Design review of a minibinder against ribonuclease VapC

The target is ribonuclease VapC from Actinomycetes: MLIVDTGPLVALLNQNDPDHESCADLLESHDGELLITPYVLTETCYLLAKYVSPDAEINLVEAISAGDLVQTTTEQDDLARMVELMKQYRGFPLGIADASVIALAERFKVSSVATLDHHHFHAITPRHTTALTLLP

The starting binder is: SELEALREQLMALVIEFDELLKEISAAGKNASPEQKERLRELRAQRDEISEEMNEVVDEEEAQQ

The predicted pose of the binder on its target:
Amino acid sequence: MLIVDTGPLVALLNQNDPDHESCADLLESHDGELLITPYVLTETCYLLAKYVSPDAEINLVEAISAGDLVQTTTEQDDLARMVELMKQYRGFPLGIADASVIALAERFKVSSVATLDHHHFHAITPRHTTALTLLP
Amino acid sequence: SELEALREQLMALVIEFDELLKEISAAGKNASPEQKERLRELRAQRDEISEEMNEVVDEEEAQQ
Repeated sequence: MLIVDTGPLVALLNQNDPDHESCADLLESHDGELLITPYVLTETCYLLAKYVSPDAEINLVEAISAGDLVQTTTEQDDLARMVELMKQYRGFPLGIADASVIALAERFKVSSVATLDHHHFHAITPRHTTALTLLP
Repeated sequence: SELEALREQLMALVIEFDELLKEISAAGKNASPEQKERLRELRAQRDEISEEMNEVVDEEEAQQ
């Protein structure tokens, strides 16, 4: 399982993105489920509609509907954990989408996260592993 | 600003943490006790800076 952050999804759906090729290779070659949170979905849709095209946003939602990306549910315990993380990292600050990725990783015991912001994620101490494995 | 200076310090530690983590991963069983101890030190320093950043945020809000 691979949890996918906003950056790689935007890069995947924008052929002009400097990171398009690396993110497409990663996400299209992955042997397993690609998981996203509702907060990553909403943020990605906003960015695609604003900076790429309304068709790019539709293509993302179609991929989820087809099962190519799996939107996970957010449990009440995830929200409680996200609050703890956002409070612990107020100085960054840690946004809700990033907090949701970490909470999901902890609940599912997943260590692999696709993100373009490696230093941001390595600044955070997850509970389930020494460090997240950040891709690409 | 004080918060901006702390973010720069944090970034420097995270960069060193990333580099060391890659070295430890590549070495596998051959990773040295010194490397593992340094990784623990970097985690602790990172956490201390994060706490200090929160204190600065609290002070700035109290002055509003």

All structures and changes in binding described here are computational predictions, and none has been checked by experiment.

In terms of predicted binding, F17Q/R46W is a step backward from the starting design, which remains the running best. Binder F17 originally rests on target A131, while R46 lies against target A123 and hydrogen-bonds to T125 and the H122 backbone. The mutant cannot be placed reliably, but tryptophan seems unlikely to reproduce arginine's bonds.

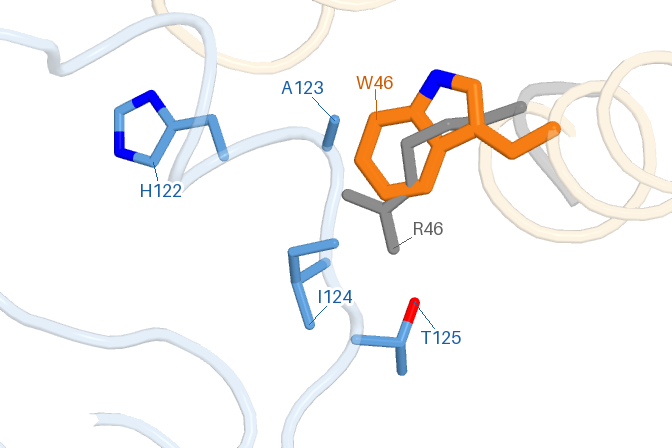
R46W beside target H122, A123 and T125, with the old side chain gray, the new one orange and target residues blue. These views use one predicted model apiece and draw its polar contacts as dashes; the description keeps to bonds found in a majority of the models.

Binding under V14Y/N54Y is predicted to be severely impaired. Binder V14 sits among target H119, H122 and A123, and N54 hydrogen-bonds to the target backbone at K87, Q88, R90 and G91. No dependable pose emerges, perhaps because tyrosine is too large for one or both sites.

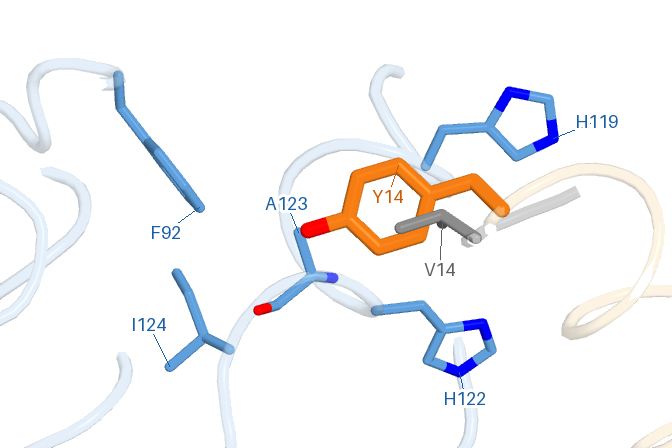
V14Y overlaid on the earlier pose, near target H119, H122 and A123.

The sequence containing R7F/M11S is expected to bind more loosely. Phenylalanine cannot donate R7's hydrogen bonds to the target backbone at G91 and F92, and serine lacks M11's reach toward target H119. Either loss could matter, though the mutant's position is uncertain.

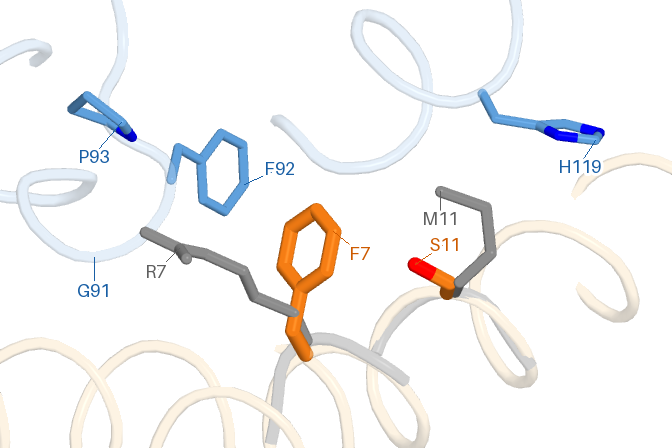
R7F/M11S overlaid on the earlier pose, near target G91, F92 and H119.

With I15S/E61D, modelled binding weakens. Binder I15 leans on target H119, and E61 forms a salt bridge with target R90. The shorter replacements may fail to reach these partners, but there is no trustworthy pose to confirm it.

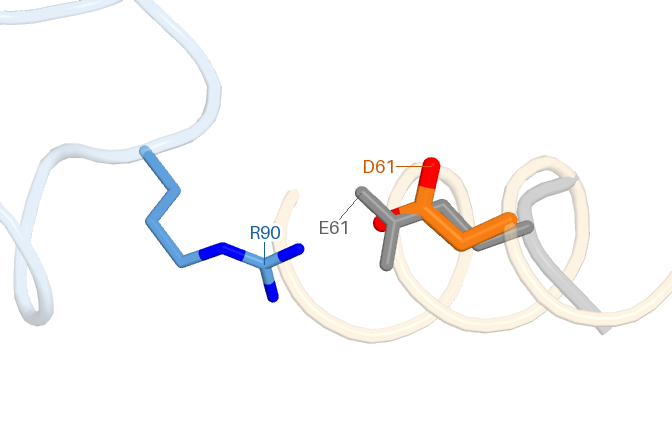
E61D overlaid on the earlier pose, near target R90.

Versus the running best, V14E/D47H/N54D is predicted to be much the weaker binder. Its placement is unresolved, but the swaps put charge where V14 meets the target histidines, alter D47's link to target T125, and remove the N54 amide. Aspartate cannot donate hydrogen bonds to backbone carbonyls, which may contribute.

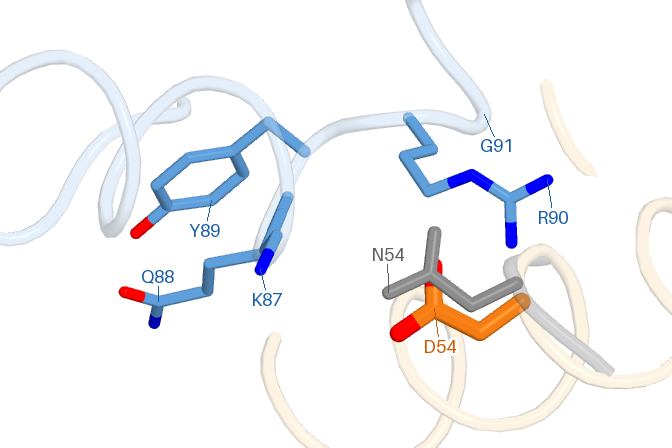
N54D overlaid on the earlier pose, beside target K87 through G91.

F17W/L21P/R43K is a step backward in computed binding. Binder F17 and L21 both touch target A131, while R43 only grazes target T125 and T130. The new contacts are uncertain, but proline may distort the binder's first helix.

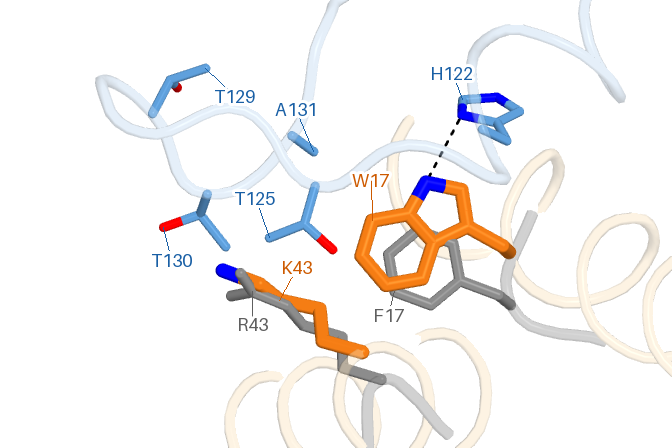
F17W and R43K near target H122, T125, T130 and A131.

Predicted binding under I15V/R43N/S50I is greatly improved, and this mutant becomes the running best. N43 settles against target T125 and hydrogen-bonds to the T130 backbone, both of which arginine only skimmed. I50 meets target Y89 as serine did, but offers the ring more nonpolar surface. Either could explain the gain, which comes although V15 scarcely reaches target H119 and binder M53 leaves target F92.

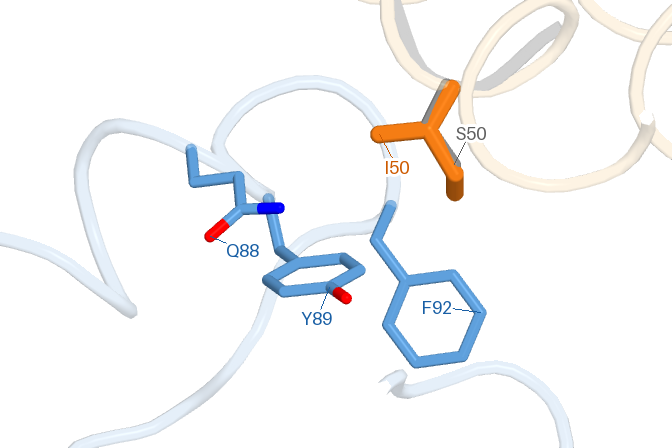
S50I beside target Q88, Y89 and F92.

The sequence containing M11Y/V14Y/N54E is expected to bind far more loosely. It has no reliable pose. The tyrosines may crowd target H119, where M11 and V14 fit before, and glutamate cannot donate N54's hydrogen bonds to the target backbone.

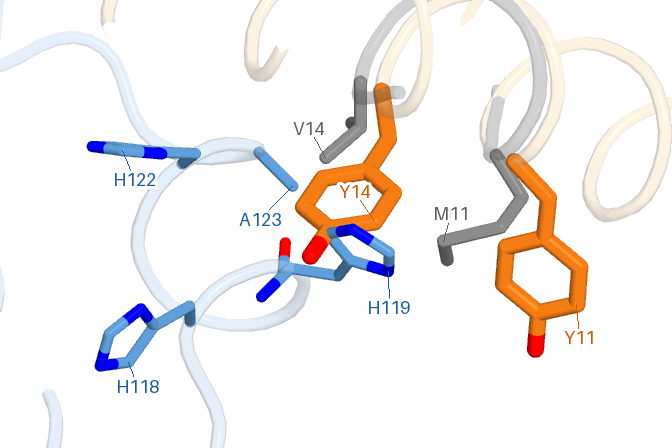
V14Y and M11Y overlaid on the earlier pose, near target H118, H119 and H122.

With D47R/M53Y, predicted binding weakens sharply. A long cation replaces the aspartate bonded to target T125, and a bulky ring replaces the methionine lying on target G91. Crowding is plausible, though the model cannot settle where this mutant sits.

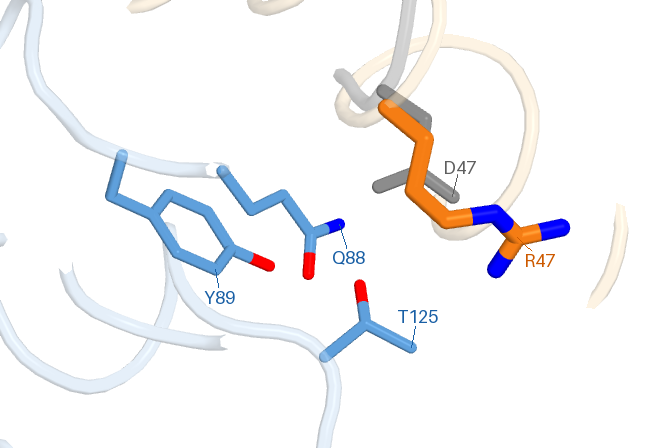
D47R near target Q88, Y89 and T125.

Versus the running best, R46K/M53S is the stronger predicted binder, and both swaps are kept. K46 retains the hydrogen bond to the target H122 backbone but gives up A123 and T125. S53 touches target F92 instead of G91. Binder R7 and I50 now also lie against that ring, with R7 losing its bond to the F92 backbone. The smaller residue may let the binder close around F92.

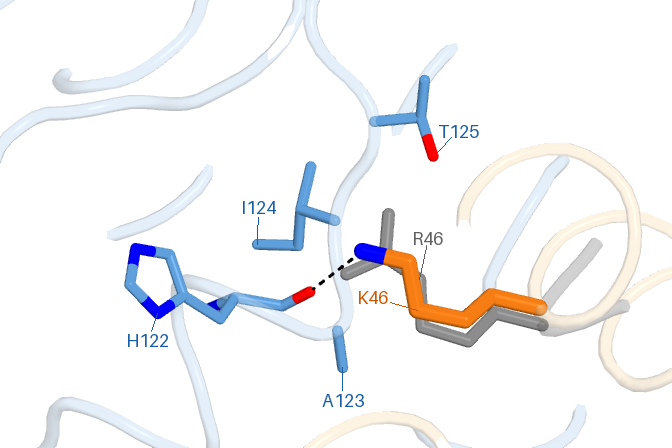
R46K beside target H122, A123 and T125.

In terms of modelled binding, D18S/L20V is a step backward. S18 still hydrogen-bonds to target H122, and position 20 makes no lasting target contact in either form. Binder R7 and M11 gain contacts with target G91 and H119 respectively, but R7, I50 and S53 all come off target F92, suggesting an unfavorable shift of the whole binder.

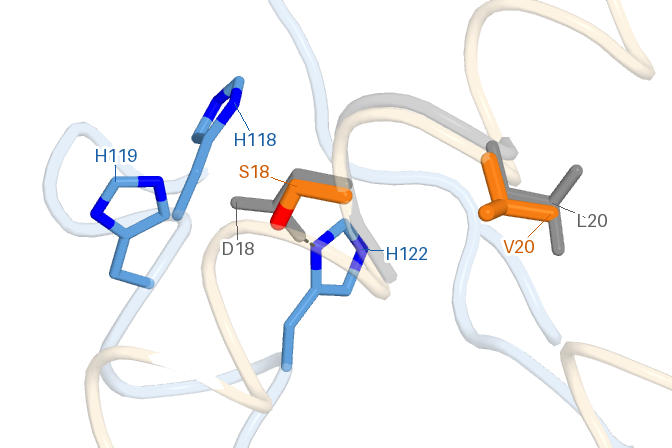
D18S/L20V with target H118, H119 and H122.

Binding under L21F/S25Q is predicted to improve, making this the running best. Where leucine touched target H122 and A131, F21 spreads along the target strand at A131, L132 and T133. Q25 hydrogen-bonds to T133, whereas serine had no steady partner. Binder M11 and D18 also gain contact with target H119, and K22 bonds to target H118. The broader footprint probably accounts for the gain.

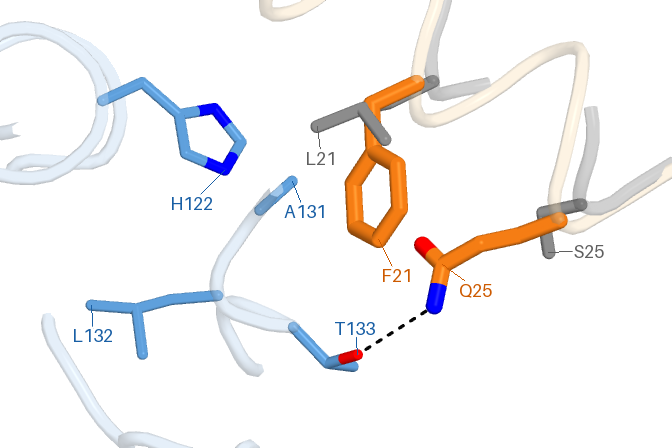
L21F/S25Q beside target H122, A131, L132 and T133.

The sequence containing V14W/D58W is computed to bind far more loosely. W14 makes new hydrogen bonds to target H118 and H122 but leaves A123, and W58 forfeits the salt bridge to target R90. Binder D18, K22 and I50 lose contacts too, so the large ring at 14 may wedge the surfaces apart.

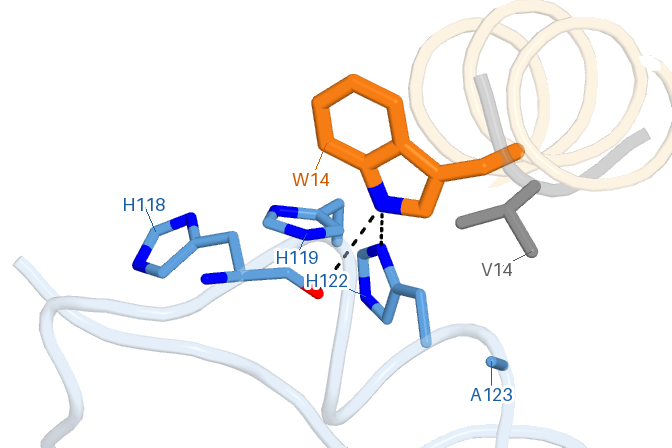
V14W among target H118, H119, H122 and A123.

With D18E/F21L, predicted binding holds roughly steady, and the running best stands. L21 retreats to target H122 and A131, and binder K22 and Q25 lose their hydrogen bonds. The longer E18 bonds to target H119 as well as H122, which may compensate.

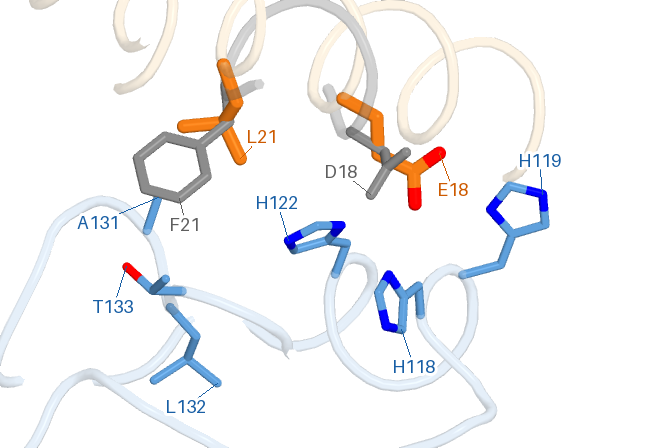
D18E/F21L near target H119, H122, A131 and T133.

Versus the running best, F21Q/N43R is expected to be the weaker binder. Q21 keeps target A131 and bonds to the L132 backbone, but covers less of the strand. R43 touches target T125 and T130 without asparagine's backbone bond, and binder N54 loses its bond to target G91. These losses seem to outweigh the new contacts.

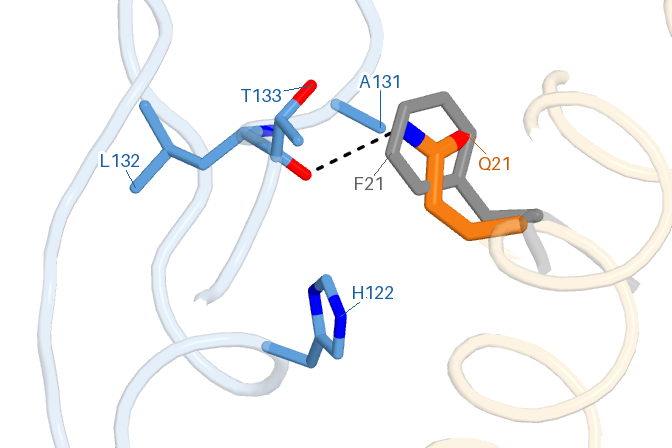
F21Q beside target A131, L132 and T133.

S53M/D58F is neither a clear gain nor a clear loss in predicted binding, and is not kept. M53 moves from target F92 back to G91, while binder R7 trades its packing on F92 for backbone bonds to both. F58 drops the salt bridge to target R90. That bridge therefore looks dispensable, which points to V14W as the likelier problem in V14W/D58W.

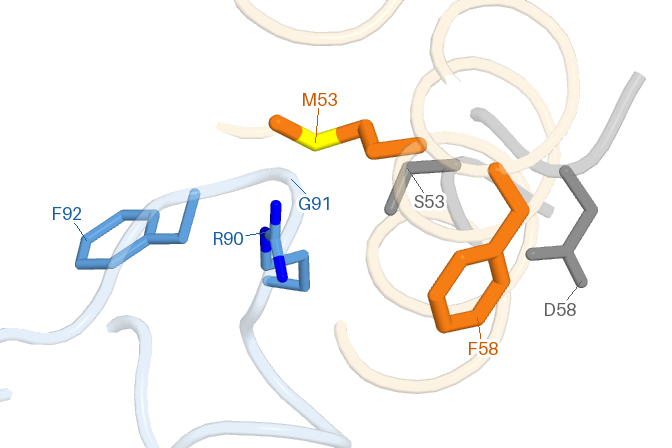
S53M/D58F near target R90, G91 and F92.

Modelled binding under M11Y/N54F is impaired. Y11 rests on target H119 as methionine did. F54 lies against target K87 and R90 but cannot make asparagine's backbone bonds to Q88, R90 and G91. That is the likelier cost, despite new contacts from binder L3 and R7 to target G91.

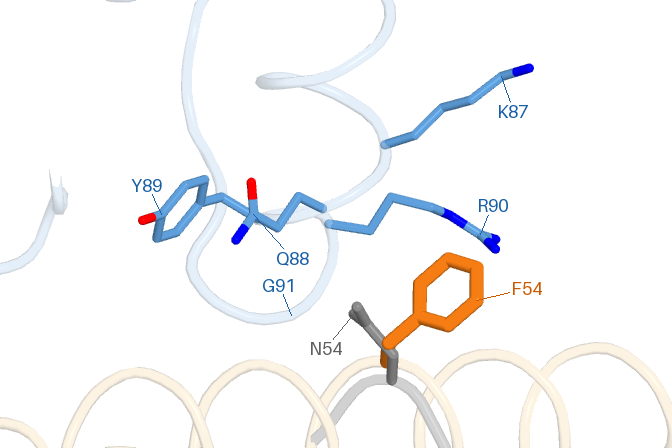
N54F beside target K87 through G91.

The sequence containing R40E/E51D is predicted to bind about as tightly as the running best, and is not carried forward. E40 touches and hydrogen-bonds to target T130, which arginine only brushed, while position 51 has no lasting target contact either way. The contacts do not explain why the added bond brings no gain.

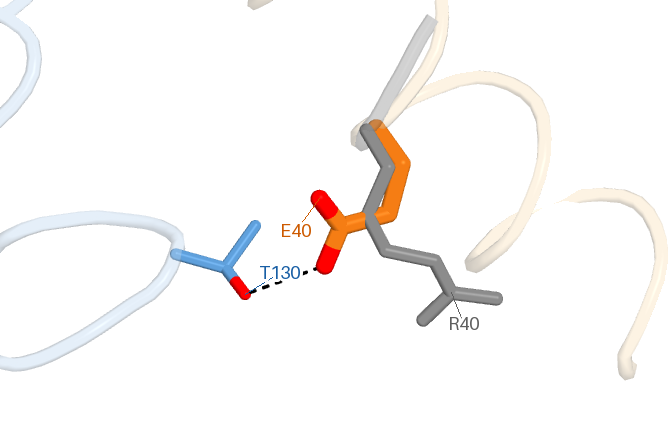
R40E beside target T130.

The best design overall carries I15V/L21F/S25Q/R43N/R46K/S50I/M53S, has a confidently modelled interface, and is predicted to bind far better than the start: SELEALREQLMALVVEFDELFKEIQAAGKNASPEQKERLRELNAQKDEIIEESNEVVDEEEAQQ

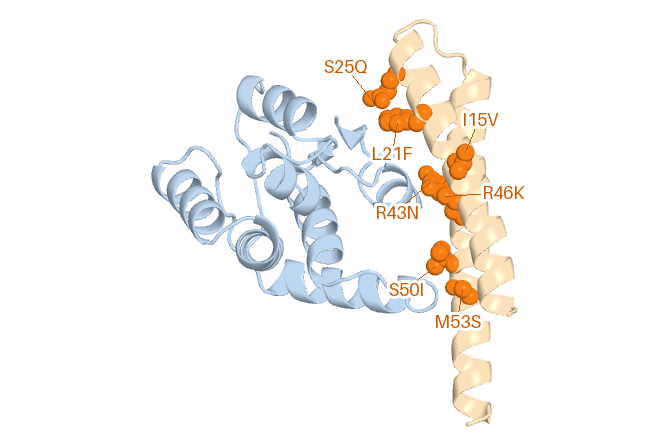
The final complex, with the target pale blue, the binder pale orange and side chains that differ from the start as orange spheres.

On the binder's first helix, the predictions favor a small nonpolar residue at 14, such as valine, against target H119, H122 and A123, with an acidic residue at 18 bonding to H122. They favor hydrophobic side chains at 17 and 21 over target A131, and F21 together with Q25 extends the interface to target T133.

On the second helix, they favor compact polar residues at 43 and 47 near target T125, lysine at 46 for the target H122 backbone, and asparagine at 54 for the target backbone at Q88, R90 and G91. A nonpolar I50 covers target Y89 and joins binder R7, L10 and a small S53 around target F92. Binder D58 and E61 pair with target R90, although D58 appears replaceable.

The predictions argue against bulk or charge at 14, aromatic or acidic residues at 54, and proline within the first helix. Every mutant combines swaps, so each preference at a single position remains an inference.